# Mutations in a minibinder against a DUF4376 domain-containing protein

The target is a DUF4376 domain-containing protein from *Phascolarctobacterium succinatutens*.

Target sequence: MNIANIKLPEEWQLDLYKKGKISKLKNDRDNKEVEPIEYNGFLYDYDSKARERINAAIIALDDMGAGSRINWTSYNNYDVLVTAKDLRKIIANVAIRSNKLHTAYRLAKEKIEQATTKEEVDKITLEL

Starting binder: SSFEGMTPRERREEVEKQMSIAIDVADEKLEALRKRGNPPSPEEIANVLTLLRIILVALMKQL

None of these binders has been made or assayed, and all structures and binding effects are computed predictions.

## 1. Positions 21, 22, 44 and 51

The first candidate changes binder isoleucine 21 to threonine and alanine 22 to valine in helix 1, and glutamate 44 to valine and leucine 51 to glutamine in helix 2. Ile21 packs against target Leu16 and Lys19, and Leu51 against target Leu8 and Trp12. Ala22 and Glu44 only graze target Leu16 and Trp12, respectively.

The model reports greatly impaired binding, with no reliable pose. Making two hydrophobic contacts polar may be responsible. The starting binder remains the baseline.

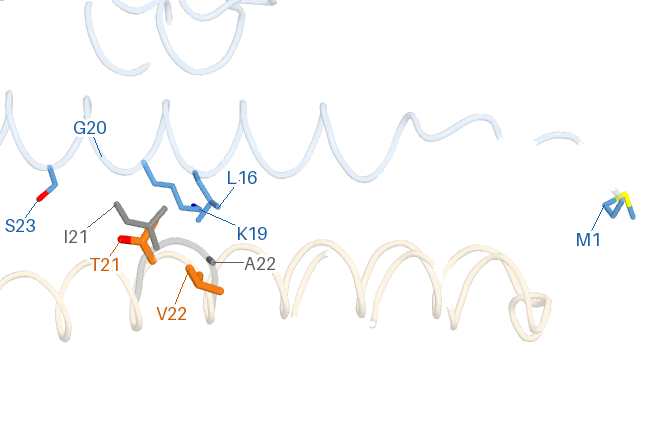
Isoleucine 21 to threonine and alanine 22 to valine near target Leu16 and Lys19, with old side chains gray, new ones orange and target residues blue. The close-ups each come from a single predicted structure, whose polar contacts are dashed; the description keeps to bonds found in a majority of the models.

## 2. Positions 21 and 51

The same two hydrophobic contacts change differently: isoleucine 21 to phenylalanine and leucine 51 to valine. This variant is predicted to be a weaker binder than the baseline and is dropped. Its placement is uncertain, and either change in shape could be the cause.

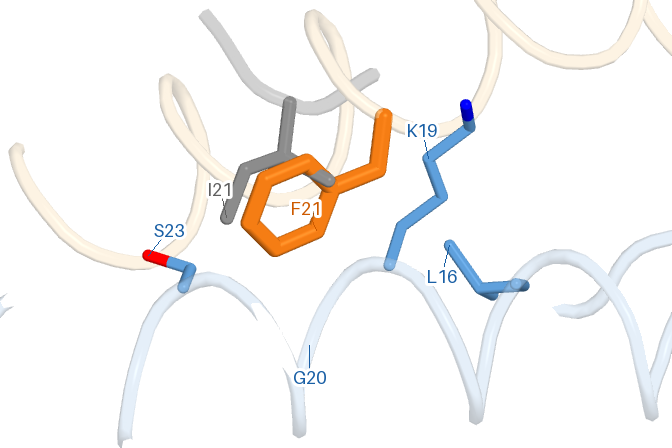
Isoleucine 21 to phenylalanine, with target Leu16, Lys19, Gly20 and Ser23.

## 3. Positions 24 and 51

Helix 1 aspartate 24, which rests against target Lys19, goes to asparagine, and leucine 51 goes to methionine. Following these mutations, the binder is expected to bind more weakly, and they are discarded. No dependable pose emerges, but removing a negative charge beside a lysine plausibly contributes.

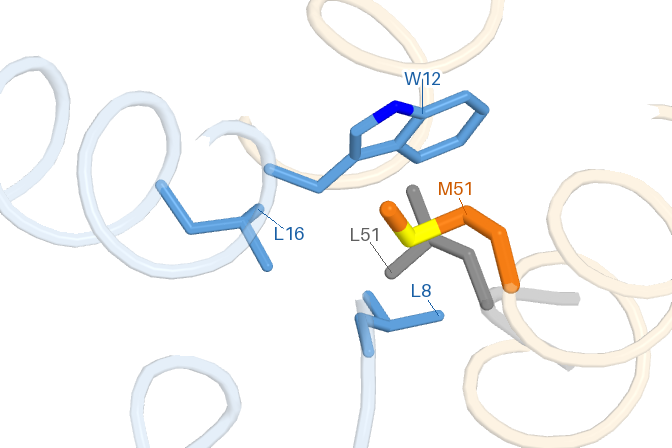
Leucine 51 to methionine, with target Leu8, Trp12 and Leu16.

## 4. Position 29

Lysine 29, in helix 1, goes to histidine. The lysine lies against target Trp12 and forms a salt bridge with target Asp15.

Were the binder to adopt this mutation, the predicted result would be a loss of binding, so lysine stays. The complex is poorly defined, but the shorter, mostly neutral histidine probably cannot sustain the salt bridge.

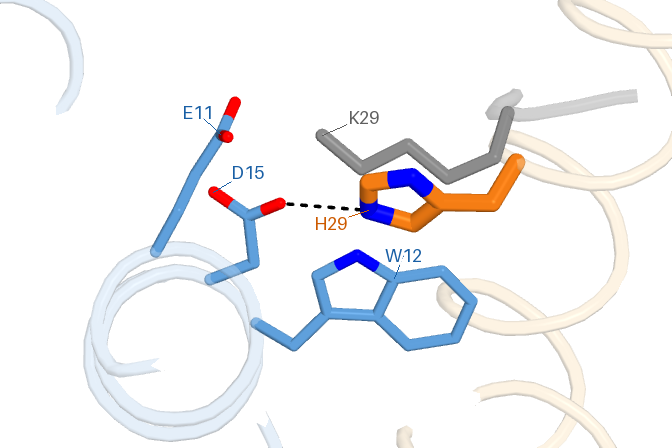
Lysine 29 to histidine, with target Glu11, Trp12 and Asp15.

## 5. Position 44

Glutamate 44, in marginal contact with target Trp12, goes to tyrosine. This appears to leave predicted affinity lower, and it is not retained. The model cannot place the binder with confidence, and so slight an original contact does not explain why.

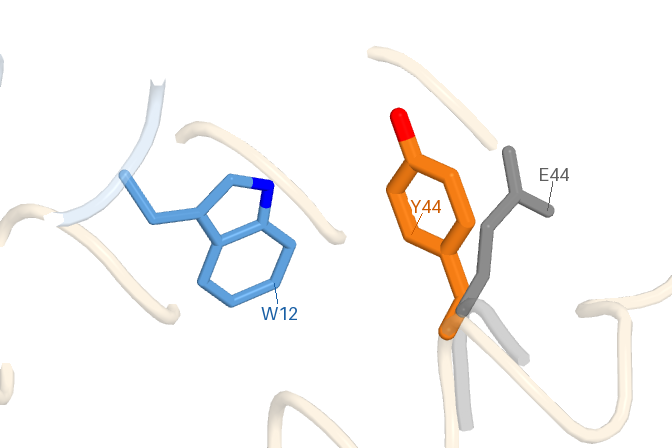
Glutamate 44 to tyrosine, with target Trp12.

## 6. Positions 18, 21, 51 and 62

Helix 1 takes glutamine 18 to tyrosine and isoleucine 21 to phenylalanine, while helix 2 takes leucine 51 to glycine and glutamine 62 to glutamate. Gln18 hydrogen-bonds to the backbone of target Met1, Ile21 and Leu51 make the contacts described above, and Gln62 has no steady partner.

The model reports improved binding, and this candidate becomes the baseline. The pose shifts. Tyr18 packs against target Ile3, Phe21 against target Lys19, Gly20 and Ser23, and Glu62 against target Met1, while Gly51 skims target Pro9 and Trp12. Binder Val25 gains target Trp12 but loses Leu16, and binder Ile55 gains target Leu8 and Trp12. Binder Asp24 and Asn47 lose their packing on target Lys19 and Pro9, respectively.

Removing the side chain at 51 may let the helices settle differently, although no mutation is isolated. Phe21 also appeared in candidate 2, so its value may depend on context.

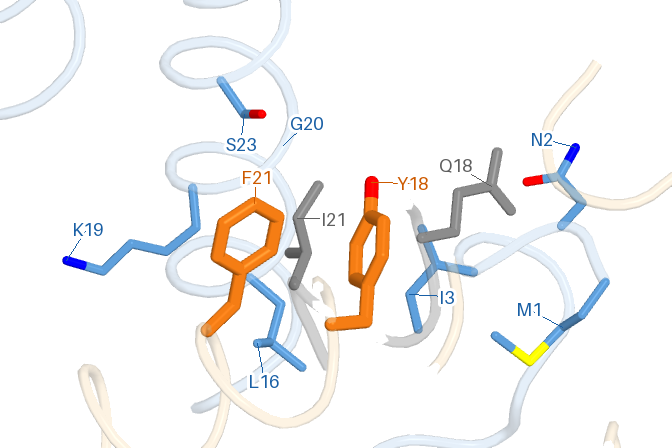
Isoleucine 21 to phenylalanine and glutamine 18 to tyrosine, with target residues including Ile3, Lys19, Gly20 and Ser23.

## 7. Positions 3, 28, 48 and 59

The mutations are phenylalanine 3 to aspartate in the N-terminal loop, glutamate 28 to aspartate in helix 1, and valine 48 to asparagine and leucine 59 to isoleucine in helix 2. Phe3 and Leu59 pack against target Met1, Glu28 forms a salt bridge with target Lys19, and Val48 brushes target Trp12.

This variant is a much weaker predicted binder, lacks a credible pose and is rejected. A shortened acid at 28 and disturbed packing around target Met1 are possible causes.

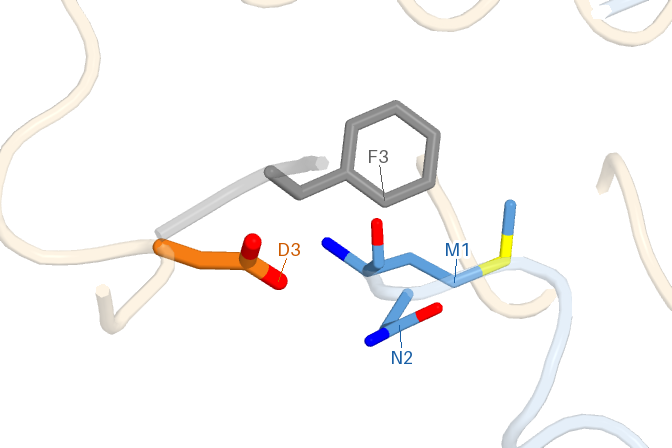
Phenylalanine 3 to aspartate, laid onto the earlier design's pose, with target Met1 and Asn2.

## 8. Positions 3, 17, 18 and 29

This candidate combines phenylalanine 3 to glutamate with three helix 1 mutations: lysine 17 to glutamine, tyrosine 18 to glutamate and lysine 29 to methionine. The old residues contact, in order, target Met1, Ser23 (faintly), Ile3, and both Trp12 and Asp15.

After these changes, the binder is modelled as binding far more weakly, with no settled pose, and the baseline stands. Methionine cannot form the salt bridge at 29, and losing two aromatic rings may add to the cost.

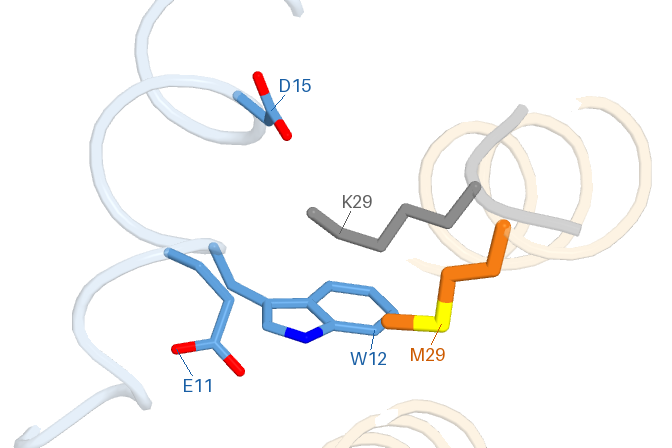
Lysine 29 to methionine, laid onto the earlier design's pose, with target Glu11, Trp12 and Asp15.

## 9. Positions 3 and 48

Phenylalanine 3, against target Met1, goes to isoleucine, and valine 48, at the edge of target Trp12, goes to methionine. Adopting the pair would bring a predicted loss of binding, so it is set aside.

Met48 reaches target Trp12, binder Asn47 hydrogen-bonds to target Glu11, and binder Ile54 meets target Leu8. However, binder Ile3 has no stable contact and binder Ile55 loses target Leu16, which may outweigh those gains.

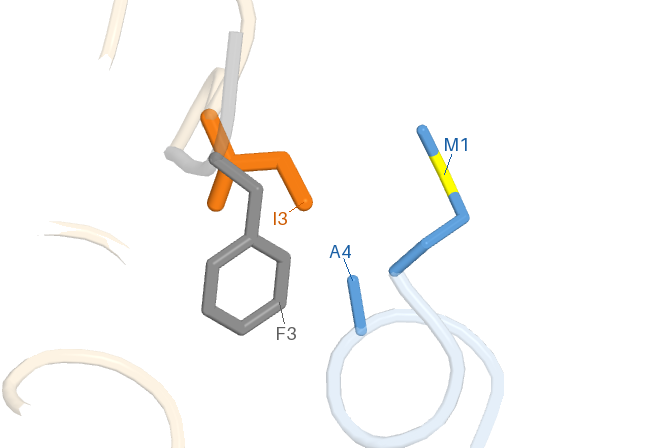
Phenylalanine 3 to isoleucine, with the old binder laid onto the new pose, beside target Met1 and Ala4.

## 10. Positions 2, 3, 59 and 62

The loop takes serine 2 to methionine and phenylalanine 3 to tryptophan, and helix 2 takes leucine 59 to phenylalanine and glutamate 62 to leucine. All four contact target Met1, Ser2 through a hydrogen bond to its backbone. Ser2 also touches target Asn2.

Predicted affinity seems to end up far lower, and the set is discarded. Binder Trp3 packs against target Ile3, which Leu62 barely reaches, while binder Met2 and Phe59 find no steady partner. Losing these contacts with target Met1 probably outweighs the new packing by binder Phe21, Asp24 and Ile54.

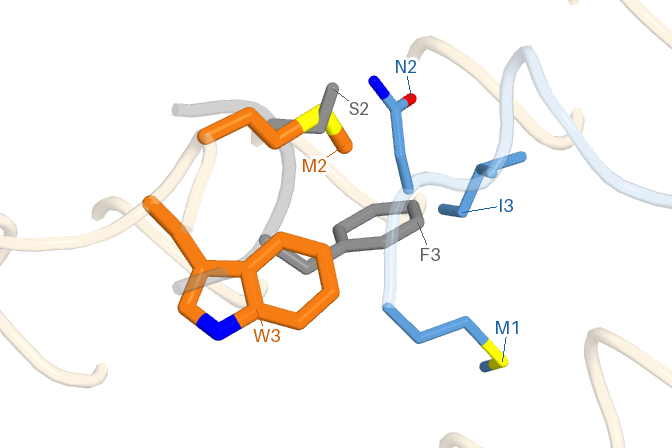
Phenylalanine 3 to tryptophan and serine 2 to methionine, with target Met1, Asn2 and Ile3.

## 11. Position 3

Phenylalanine 3, which packs against target Met1, goes to methionine. The model reports essentially unaltered binding, and the baseline keeps phenylalanine. Binder Met3 packs against target Ile3 instead, apparently trading one hydrophobic contact for a comparable one.

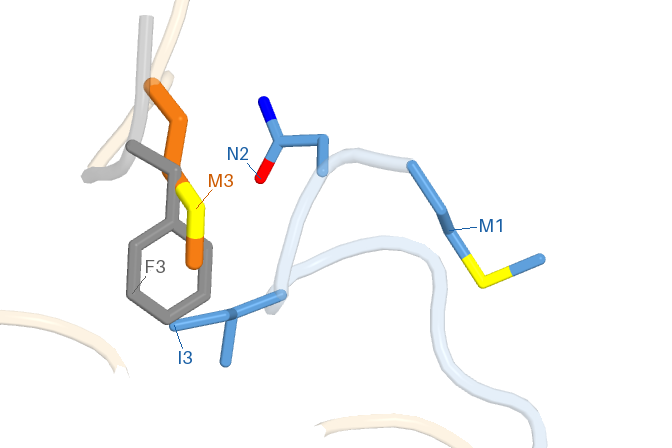
Phenylalanine 3 to methionine, with target Met1, Asn2 and Ile3.

## 12. Positions 52 and 59

In helix 2, leucine 52 goes to isoleucine and leucine 59 to glutamine. Leu52 lightly touches target Trp12, and Leu59 packs against target Met1.

The variant is computed to be a far weaker binder, has no trustworthy pose and is dropped. Isoleucine, phenylalanine and now glutamine at 59 all accompany large losses, suggesting that leucine's shape matters, although none is tested alone.

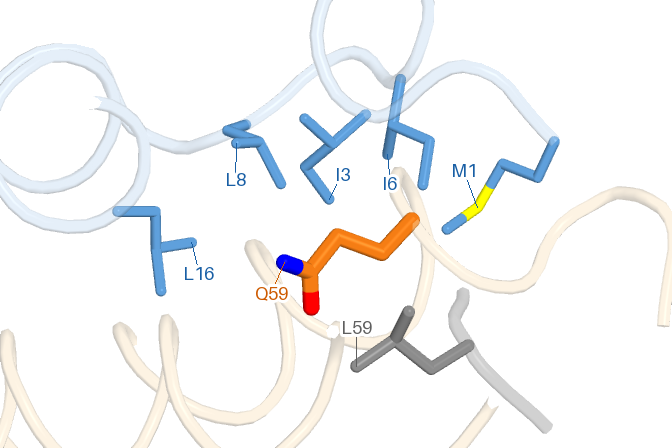
Leucine 59 to glutamine, laid onto the earlier design's pose, with target residues including Met1, Ile3 and Ile6.

## 13. Positions 18, 29, 55 and 58

Helix 1 takes tyrosine 18 to histidine and lysine 29 to tyrosine, and helix 2 takes isoleucine 55 to methionine and alanine 58 to serine. Tyr18 contacts target Ile3, Lys29 target Trp12 and Asp15, Ile55 target Leu8, Trp12 and Leu16, and Ala58 target Ile6.

With these mutations, the binder is expected to bind much more weakly, and none is kept. The pose is unresolved, but losing the charge at 29 is again a plausible contributor.

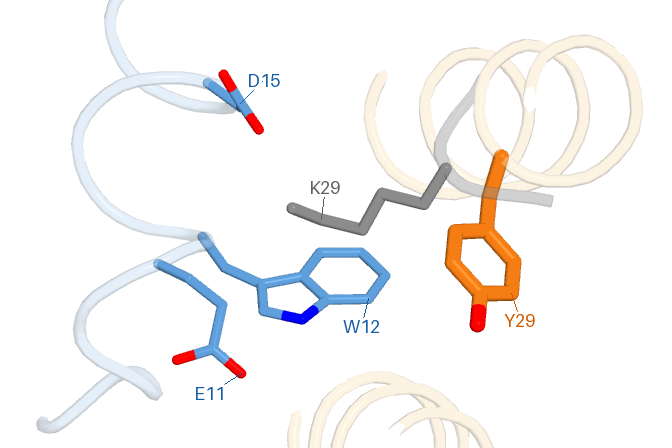
Lysine 29 to tyrosine, laid onto the earlier design's pose, with target Glu11, Trp12 and Asp15.

## 14. Positions 3, 11, 18 and 21

The mutations are phenylalanine 3 to leucine and, in helix 1, arginine 11 to lysine, tyrosine 18 to lysine and phenylalanine 21 to asparagine. Arg11 has no stable contact, whereas the three rings together cover target Met1, Ile3, Lys19, Gly20 and Ser23.

Taking these on would cause a large predicted loss of binding, so the baseline is unchanged. No convincing pose results, perhaps because so much aromatic packing surface is removed.

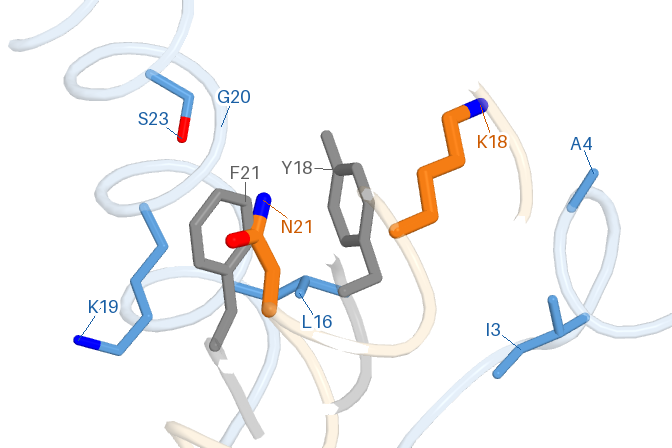
Phenylalanine 21 to asparagine and tyrosine 18 to lysine, with target residues including Ile3, Lys19, Gly20 and Ser23.

## 15. Positions 3, 18, 29 and 55

This candidate changes phenylalanine 3 to serine, tyrosine 18 to glutamate, lysine 29 to arginine and isoleucine 55 to valine. Phe3 and Tyr18 cover target Met1 and Ile3, Lys29 engages target Trp12 and Asp15, and Ile55 spans target Leu8, Trp12 and Leu16.

The combination appears to lower predicted affinity and is rejected. In a shifted pose, Arg29 keeps both partners and hydrogen-bonds to the backbone of target Glu11, as Glu18 does to that of target Ile3. Binder Ser3 disengages, and Val55 only grazes target Leu8. The new hydrogen bonds, and added packing by binder Met19, Ala22 and Val25, apparently do not offset the lost hydrophobic contacts.

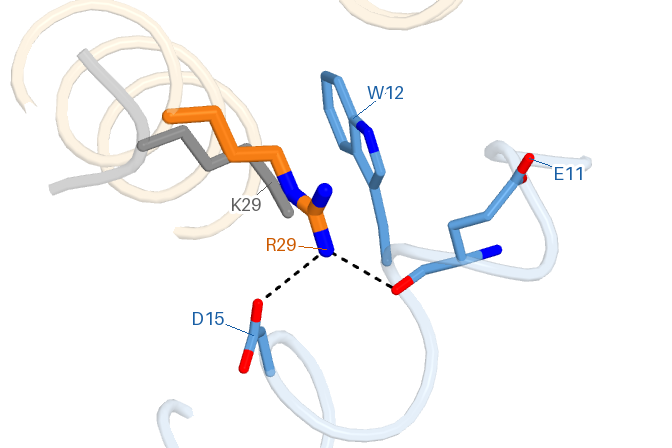
Lysine 29 to arginine, with target Glu11, Trp12 and Asp15.

## 16. Positions 24 and 55

Aspartate 24, now barely reaching target Lys19, goes to glutamate. Isoleucine 55, against target Leu8, Trp12 and Leu16, goes to leucine.

The model reports improved binding, and both mutations enter the baseline. Glu24 forms a salt bridge with target Lys19, while Leu55 retains target Trp12 and Leu16. Binder Ser1 gains a backbone hydrogen bond with target Ile3, binder Phe3 packs against that residue, and Tyr18 reaches target Leu16. Glutamate's extra methylene is an attractive explanation, but the two effects cannot be separated.

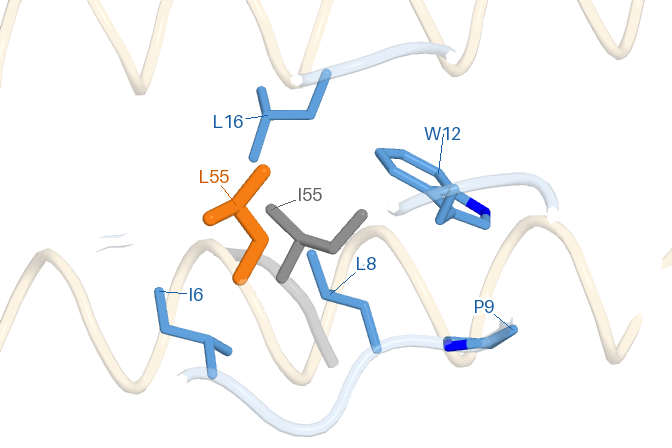
Isoleucine 55 to leucine, with target residues including Leu8, Trp12 and Leu16.

## 17. Positions 29 and 51

Lysine 29 goes to arginine and glycine 51 to alanine. Lys29 now bridges target Glu11 and Asp15 while lying against Trp12, and Gly51 skims target Leu8, Pro9 and Trp12.

This variant is predicted to be a much weaker binder, cannot be placed reliably and is dropped. Arginine preserved the salt bridge in candidate 15, so crowding by the new methyl group at 51 is a reasonable suspect, though arginine is not cleared.

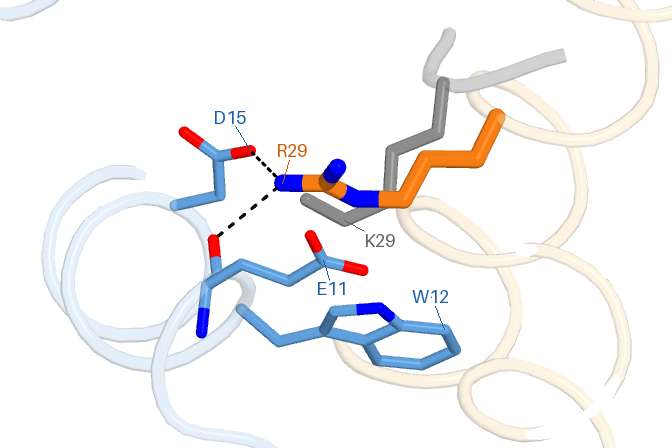
Lysine 29 to arginine, with target Glu11, Trp12 and Asp15.

## 18. Position 55

Leucine 55, against target Trp12 and Leu16, goes to threonine. Following this mutation, the binder is predicted to bind more strongly, and it becomes the baseline.

Thr55 packs against target Leu8 and Trp12. Binder Glu14 now packs against target Met1 and hydrogen-bonds to its backbone, and binder Ser2 pairs backbone to backbone with target Asn2. Binder Ser1 and Phe3 lose their backbone hydrogen bonds, and Phe3 leaves target Ile3. The smaller side chain may allow a better overall seating, but size alone is an incomplete explanation, since the similarly sized valine accompanied a loss in candidate 15.

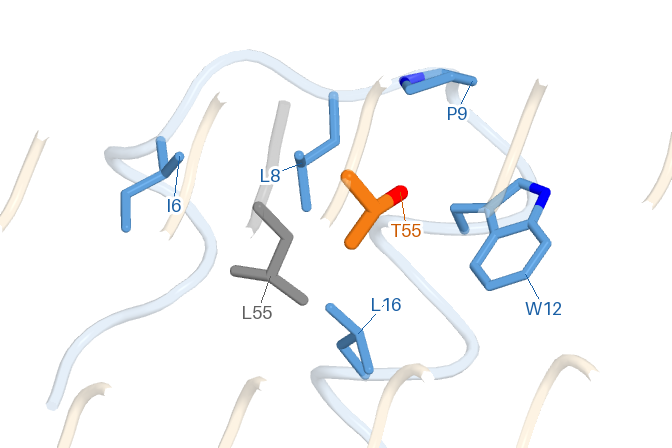
Leucine 55 to threonine, with target residues including Leu8, Trp12 and Leu16.

## What the predictions favor

Candidate 18 is the best design overall, with a confidently modelled interface and far better predicted binding than the starting binder. It carries Tyr18, Phe21, Glu24, Gly51, Thr55 and Glu62.

Final binder: SSFEGMTPRERREEVEKYMSFAIEVADEKLEALRKRGNPPSPEEIANVLTGLRITLVALMKEL

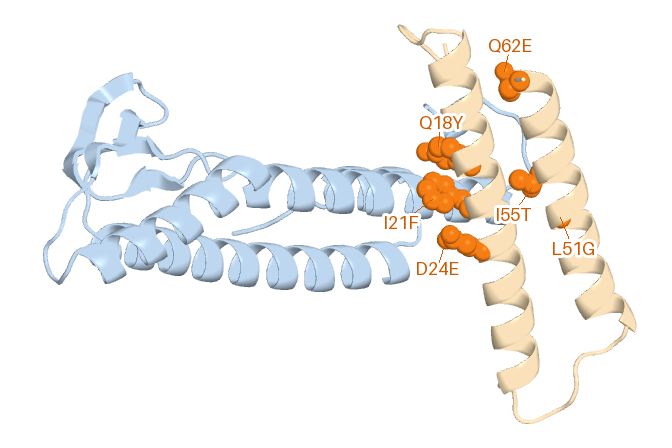
The final complex, with the target pale blue, the binder pale orange and side chains that differ from the start as orange spheres.

On helix 1, the predictions favor aromatic and charged side chains. Tyr18 covers target Met1, Ile3, Leu16 and Gly20, and Phe21 covers target Lys19 and Ser23. Long acids at 24 and 28 pair with target Lys19, Lys29 bridges target Glu11 and Asp15, and Val25 packs against target Trp12, Asp15 and Lys19.

On helix 2, they favor glycine at 51 and threonine at 55, near target Leu8 and Trp12, with binder Leu52, Ile54 and Glu62 contacting target Trp12, Pro9 and Ile6, respectively. The target's N-terminus is held by binder Ser2, Glu14 and a hydrophobic residue at 3, either phenylalanine or methionine.

The predictions most directly disfavor histidine at 29 and tyrosine at 44, each tested alone on the starting binder. Combined mutations also argue, less certainly, against other uncharged residues at 29, shorter or neutral residues at 24 and 28, replacing the rings at 18 and 21, adding a side chain at 51, and replacing Leu59.